Student: The target is a bacterial carboxymuconolactone decarboxylase: MSAREQPSSVSDAPSVKLPPHAVDVAREHPGLWQAFQKLGEEVSNAGPLDARTRRLVHLAYAIAAGSEGATHSHARRALADGISPAELDHVALLAITTAGWGQAMKGLSWVRDVTQAKPAPR

The starting design is an 87-residue minibinder: MEMLIELLDGDEELAEAIFRYAADKYGLDSEEAELVVEAAAYAQYASEGQLSDEEKEEYKKLKKKSKKYKKYVKEIVKFIETYYDLV

Predicted starting complex, target first:
Amino acid sequence: MSAREQPSSVSDAPSVKLPPHAVDVAREHPGLWQAFQKLGEEVSNAGPLDARTRRLVHLAYAIAAGSEGATHSHARRALADGISPAELDHVALLAITTAGWGQAMKGLSWVRDVTQAKPAPR
Amino acid sequence: MEMLIELLDGDEELAEAIFRYAADKYGLDSEEAELVVEAAAYAQYASEGQLSDEEKEEYKKLKKKSKKYKKYVKEIVKFIETYYDLV
């Protein structure tokens, strides 16, 4: 791995990384954390989209937000619900015309971090 | 902590924060808290079918060791998912 950093427009748009202070808030204010979880349930139930569709939409939002961790998390949850790697790839490809090539290729790479298993150990 | 750090994309600071959260919330010593957070990390890979045969064997051992903390493990899985819903 090279340690050299080069200024470029691509390297200046890295993955959004949530600070761990959110964990402190969950500890110090568990009511806020619980209220957010309940809000998520209400949002999920607010309309007619089925669980499969909601998984794909949430993955798309994570890719557009530029969050590697959120993209990995939503991709894992989607696979657990039986959504195919090809469908997850397609979500990332759809970002090309809505979030731009750079973001879409980051999203595709992050999806494939999850869908492409590590080589089997010998 | 190795599996949790991997799940969190190498973010050791976040992994440590989640470890301390679990220790504080459940009144666990360091060894017990590590069992809980590592079991939670493995559980996310196991539900995704991404574990190697060797990792599946490690998970079976860890699941037995963490059996009395099963509820805590499930809560930490949900906690991690909620964290990534904050985007």

Where do they meet?

Tutor: The binder's helices 2 and 5 cover a largely hydrophobic target patch including Leu18, Pro20, Val23, Trp33 and Phe36. Helix 5 also reaches the target's Gly69, Ala70, Ser73 and Arg77, while helices 1 and 3 meet its Arg76. All structures and outcomes here are computed predictions, not laboratory measurements.

Student: What does the first step, S52V/Y84M, do?

Tutor: Predicted binding is greatly reduced, and the binder cannot be placed reliably. Its loop residue Ser52 has no stable contact to lose, whereas Tyr84 lies against target Gly69, Ala70 and Ser73. Such small residues may suit a broad ring, though either mutation could be responsible.

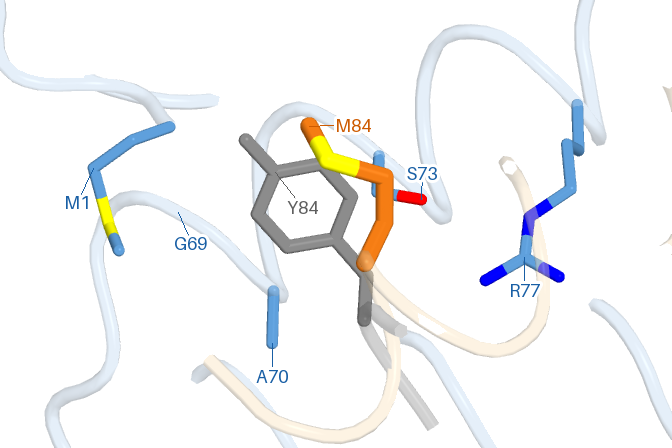
Y84M near target Gly69, Ala70 and Ser73, with the old side chain gray, the new one orange and target residues blue. Here and below, any dashes link polar atoms that lie close in one sampled model; the text goes by what most predictions agree on, which may be fewer bonds.

Student: What about K78I/E81F in helix 5?

Tutor: It is expected to reduce affinity sharply, leaving the pose uncertain. Binder Lys78 originally grazes target Gln37, and Glu81 rests on target Arg77. Two hydrophobic replacements may fit these polar surroundings poorly.

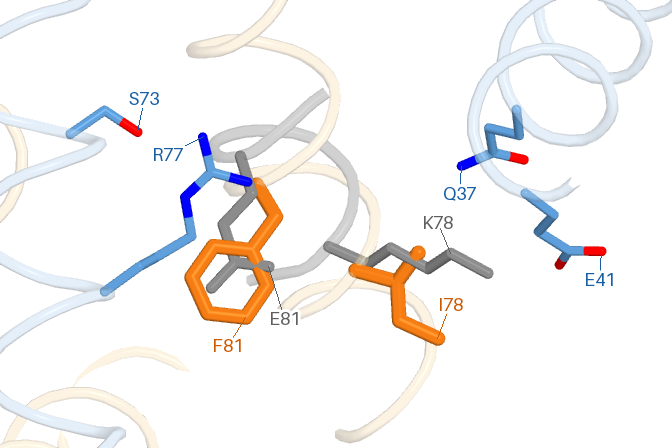
K78I/E81F near target Gln37, Glu41, Ser73 and Arg77.

Student: And Y45R/E81D?

Tutor: This is predicted to diminish binding. Binder Asp81 gains a salt bridge to target Arg77, but position 45 in helix 3 trades a light touch on target Arg76 for a positive charge beside it. Repulsion may outweigh the new bridge.

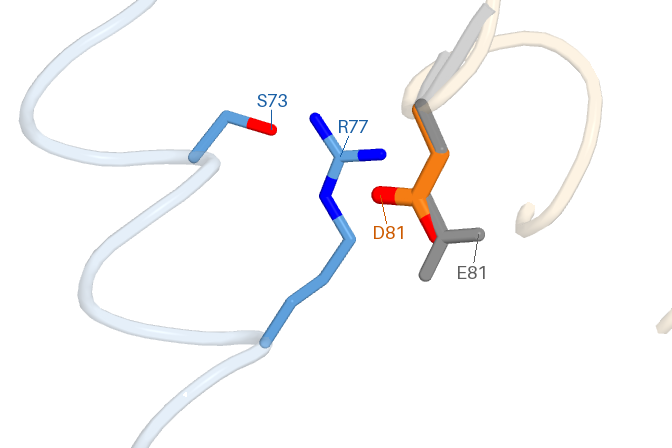
E81D near target Ser73 and Arg77.

Student: How does L7E/F79Y fare?

Tutor: Predicted binding is much reduced, with no dependable pose. Binder Leu7 normally leans on target Arg76, and Phe79 on target Val23, Ala26 and Trp33. Burying a hydroxyl in that greasy patch could be costly, as could losing the leucine.

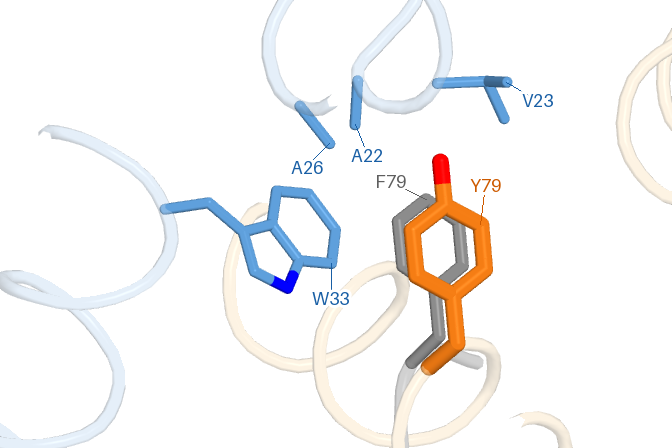
F79Y near target Val23, Ala26 and Trp33.

Student: What happens with S47A/L86A?

Tutor: It is expected to enhance affinity and becomes the current lead. Binder position 47 skims target Ala80 as before. Shrinking Leu86 gives up target Leu18 and Trp33 but retains Phe36. Elsewhere, some contacts lapse, while binder Tyr83 gains target Trp33 and binder Asp24 gains target Arg27. Helix 5 may settle more comfortably, or alanine may stabilize helix 3.

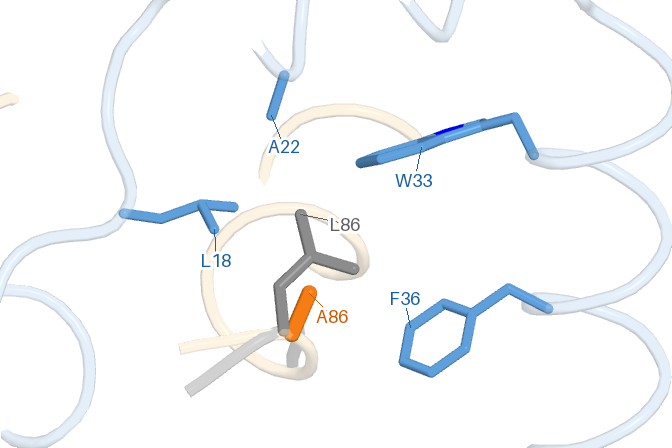
L86A near target Leu18, Trp33 and Phe36.

Student: What does E81Y do to that lead?

Tutor: Predicted binding is essentially unchanged, so Glu81 stays. Tyrosine also lies against target Arg77, and a new salt bridge from binder Lys78 to target Glu41 brings no evident net benefit.

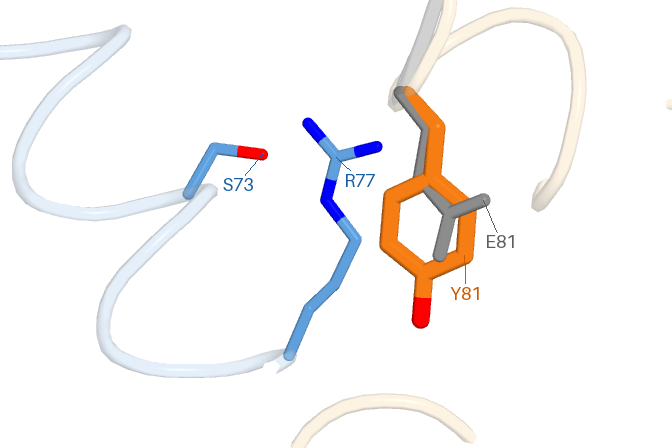
E81Y near target Ser73 and Arg77.

Student: And L14V/Y45Q?

Tutor: The pair is predicted to diminish binding severely, and no reliable pose emerges. Leu14 in binder helix 2 covers target Pro20; valine is shorter and less suited to helices. That may matter, but the binder's Tyr45 ring beside target Arg76 goes too.

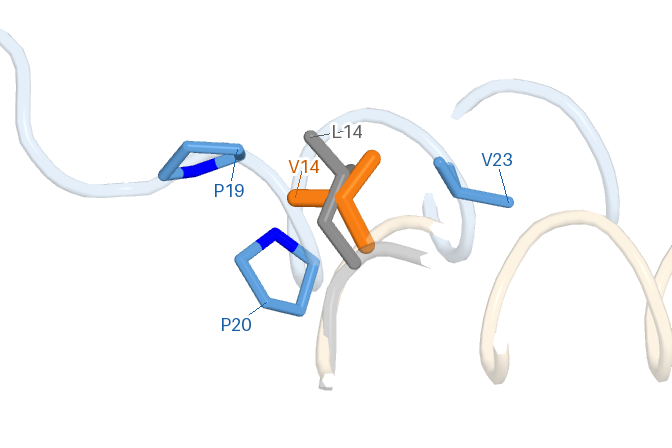
L14V near target Pro19, Pro20 and Val23.

Student: What about D11L/Y45D?

Tutor: Predicted binding is greatly reduced, again without a trustworthy pose. Leucine cannot make the salt bridge between the binder's loop residue Asp11 and target Lys17. Aspartate at 45 might attract target Arg76, but any such benefit fails to rescue the pair.

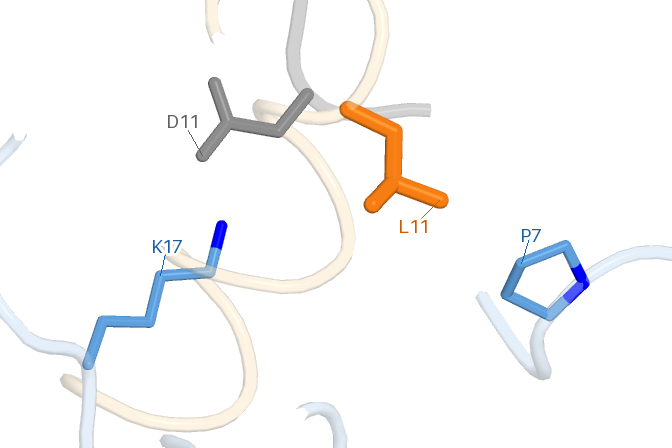
D11L near target Pro7 and Lys17, with the variant laid onto the earlier pose.

Student: How about D9E?

Tutor: It is expected to reduce affinity. This binder loop residue keeps its hydrogen bond and packing with target His72 but leaves target Glu68. Escaping a like charge should help, so the contacts offer no clear explanation.

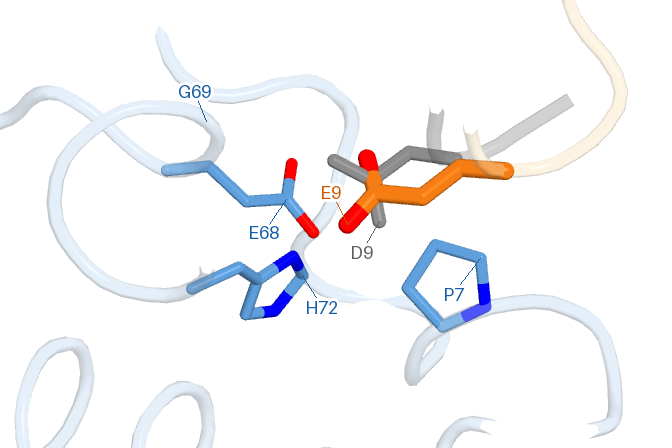
D9E near target Glu68 and His72.

Student: What does Y45L/E81D give?

Tutor: Predicted binding is reduced. Binder Leu45 only brushes target Arg76, as tyrosine does, and Asp81 again pairs with target Arg77. An added salt bridge evidently does not guarantee a gain.

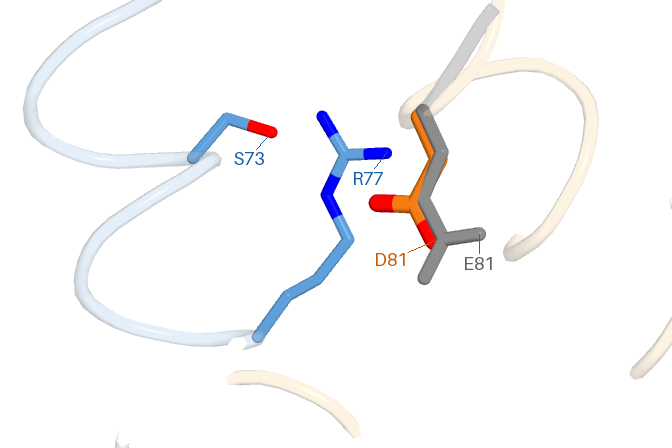
E81D beside target Ser73 and Arg77.

Student: And Y84L?

Tutor: It is expected to reduce affinity drastically, and the binder's placement becomes uncertain. This step isolates Tyr84. Leucine is hydrophobic, but its branched shape probably cannot replace a flat ring over target Gly69, Ala70 and Ser73.

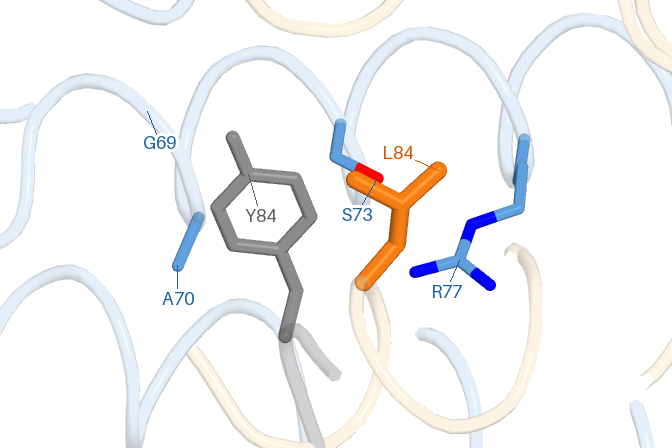
Y84L near target Gly69, Ala70 and Ser73.

Student: What about Y45L/T82S?

Tutor: Predicted binding is sharply reduced. Binder Leu45 merely grazes target Arg76 and Lys118. Binder Ser82 keeps the hydrogen bond to target Gln37 but, lacking threonine's methyl, loses target Phe36. Since Y45L/E81D suffers less, that methyl probably matters.

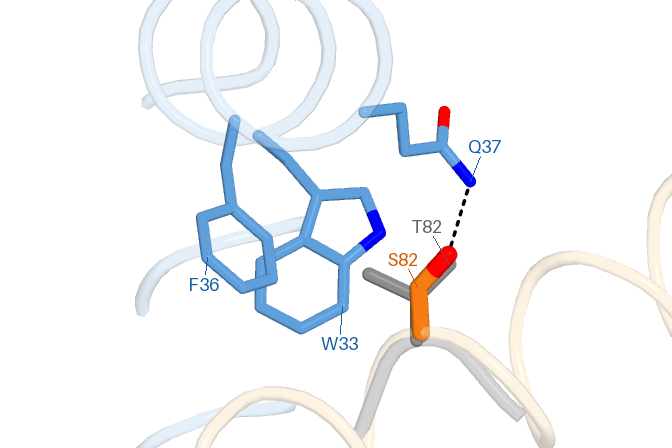
T82S near target Trp33, Phe36 and Gln37.

Student: How does E55Q in helix 4 fare?

Tutor: It is predicted to boost binding and joins the current lead. In the preceding lead, Glu55 has no stable partner, and Gln55 only just reaches target Ala120. Binder Ala47 and Ser52 gain target Leu79 and Pro119 respectively, while binder Glu48 loses its salt bridge to target Arg76. Removing the charge may help indirectly, by letting this region resettle.

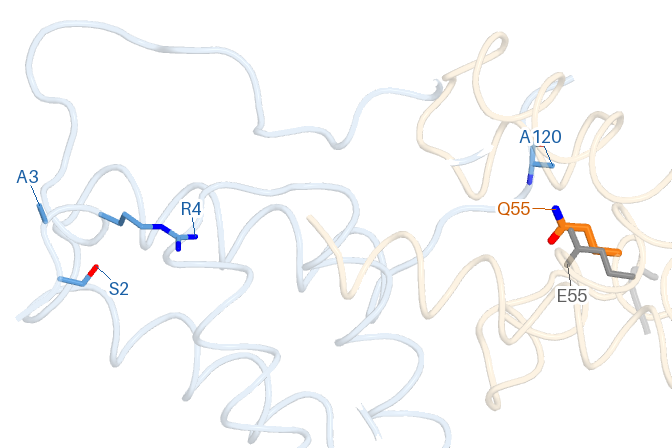
E55Q near target Arg4 and Ala120.

Student: And Y21M/A86L?

Tutor: Predicted binding is greatly reduced, and the pose shifts. Tyr21 in binder helix 2 spans target Val23, Ala26 and Arg27, whereas methionine holds none of them. Binder Leu86 regains target Trp33, but binder Leu7 and Leu14 lose their packing. The ring may be an anchor, although the restored leucine could also hurt.

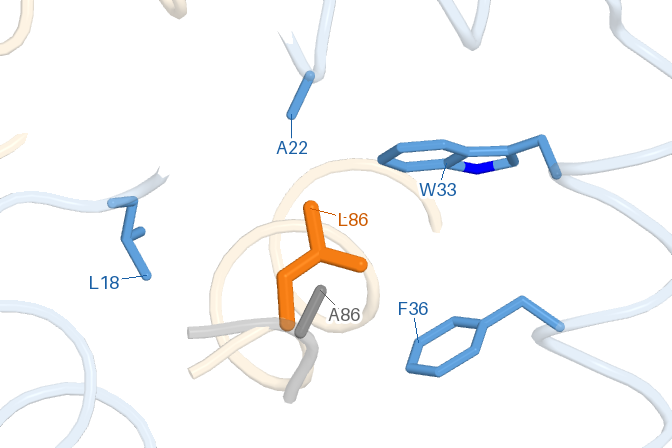
A86L near target Leu18, Trp33 and Phe36.

Student: What does E81K do?

Tutor: It is predicted to diminish binding. Lysine still lies against target Arg77, but now two positive charges meet. Repulsion would explain why neutral tyrosine is tolerated here and lysine is not.

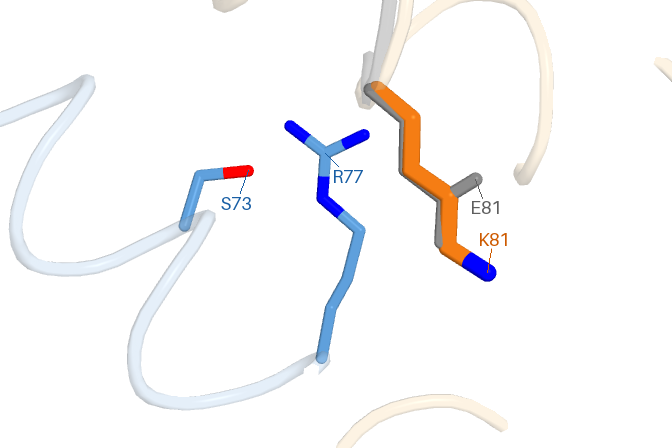
E81K near target Ser73 and Arg77.

Student: What about V87I, at the binder's C-terminus?

Tutor: Predicted binding is reduced. Valine touches target Val16 and Leu18, while isoleucine keeps only Leu18, and packing on target Pro20, Leu79 and Pro119 slips elsewhere. The extra bulk may nudge the binder out of position.

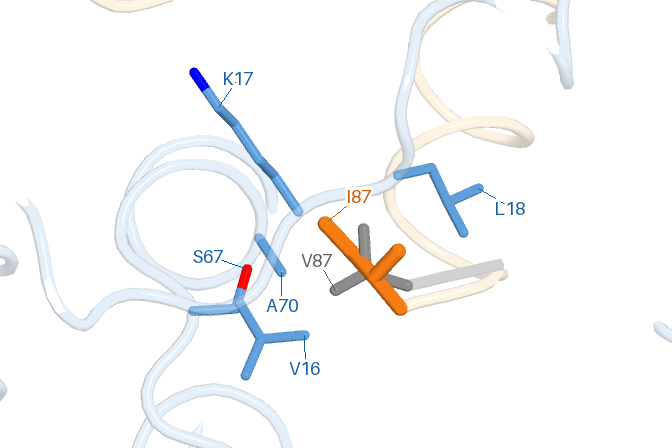
V87I near target Val16 and Leu18.

Student: And K78L/Y84S?

Tutor: This is expected to reduce affinity steeply, with no credible pose. Binder Lys78 hardly engages target Gln37, whereas serine removes the ring covering target Gly69, Ala70 and Ser73. Given Y84L, the lost ring is the likelier cause.

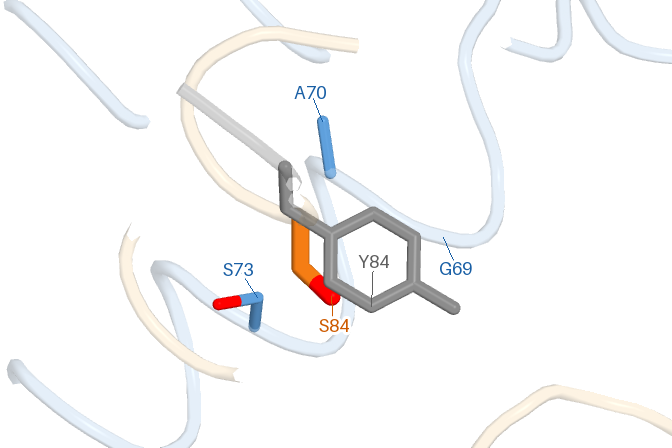
Y84S near target Gly69, Ala70 and Ser73, with the variant laid onto the earlier pose.

Student: What happens with Y45F/E48S in helix 3?

Tutor: Predicted binding is improved, and both mutations enter the current lead. Without its hydroxyl, the ring at 45 moves from target Arg76 to Pro119. Binder Ser48 fits against target Arg76 and Leu79, where Glu48 has no lasting contact in the preceding lead. Binder Ala47 and Ser52 lose their packing, but Met3 and Glu6 gain target Pro119, and Glu6 hydrogen bonds to the target's Ala120 backbone. Together the mutations may help the binder enclose the target's proline-rich tail.

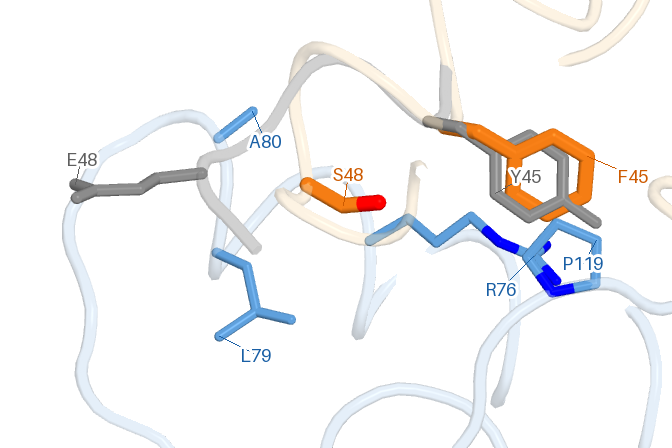
Y45F/E48S near target Arg76, Leu79 and Pro119, with the old binder laid onto the new pose.

Student: And S48V/Y83F?

Tutor: It is predicted to diminish binding. Binder Phe83 retains target Leu18, Val23 and Trp33 but cannot make tyrosine's hydrogen bond to the Leu18 backbone. Binder Val48 adds target Ala80, yet helix 1 loses contacts with target Pro119 and Ala120. Either loss could account for the result.

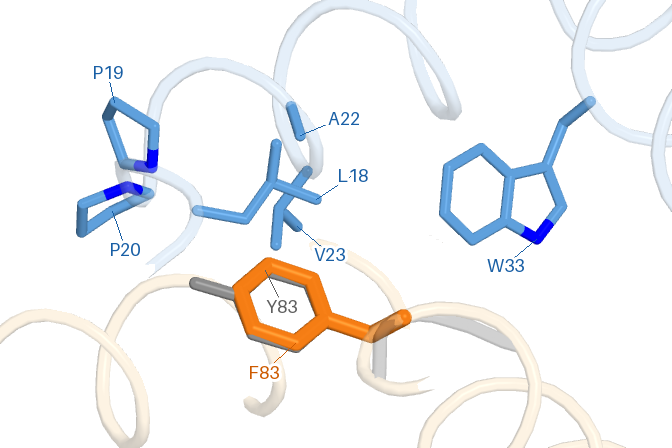
Y83F near target Leu18, Val23 and Trp33.

Student: Which design comes out best overall?

Tutor: The one carrying Y45F/S47A/E48S/E55Q/L86A. Its predicted binding is greatly improved over the start, and its interface is modelled with confidence. Its sequence is: MEMLIELLDGDEELAEAIFRYAADKYGLDSEEAELVVEAAAYAQFAASGQLSDEQKEEYKKLKKKSKKYKKYVKEIVKFIETYYDAV

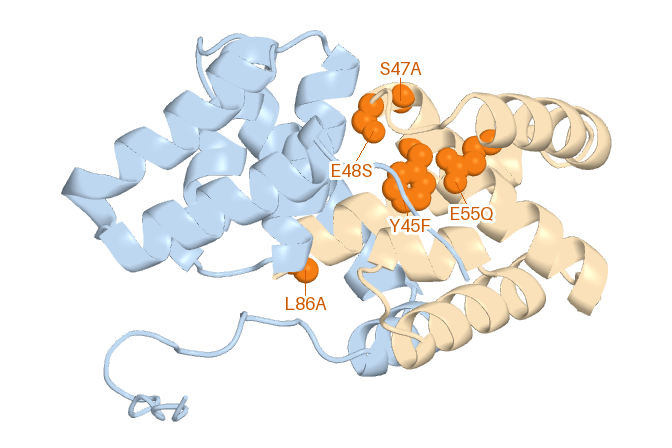
The final complex, with the target pale blue, the binder pale orange and side chains that differ from the start as orange spheres.

Student: So what does this target want from a binder?

Tutor: The predictions favor an interface built on aromatic rings. The clearest case is binder Tyr84 over target Gly69, Ala70 and Ser73. Paired mutations also suggest keeping binder Tyr21, Phe79 and Tyr83 around target Val23, along with Tyr83's hydroxyl, Thr82's methyl and the leucines at 7 and 14.

Around that core, they favor compact binder residues: alanine at 47 and 86, valine at 87 and aspartate at 9. Near the target's Arg76 and tail, they prefer the binder's uncharged Gln55, and Phe45 together with Ser48. They disfavor replacing core rings with nonaromatic side chains, enlarging the binder's C-terminal residue, and setting a positive charge beside the target's arginines.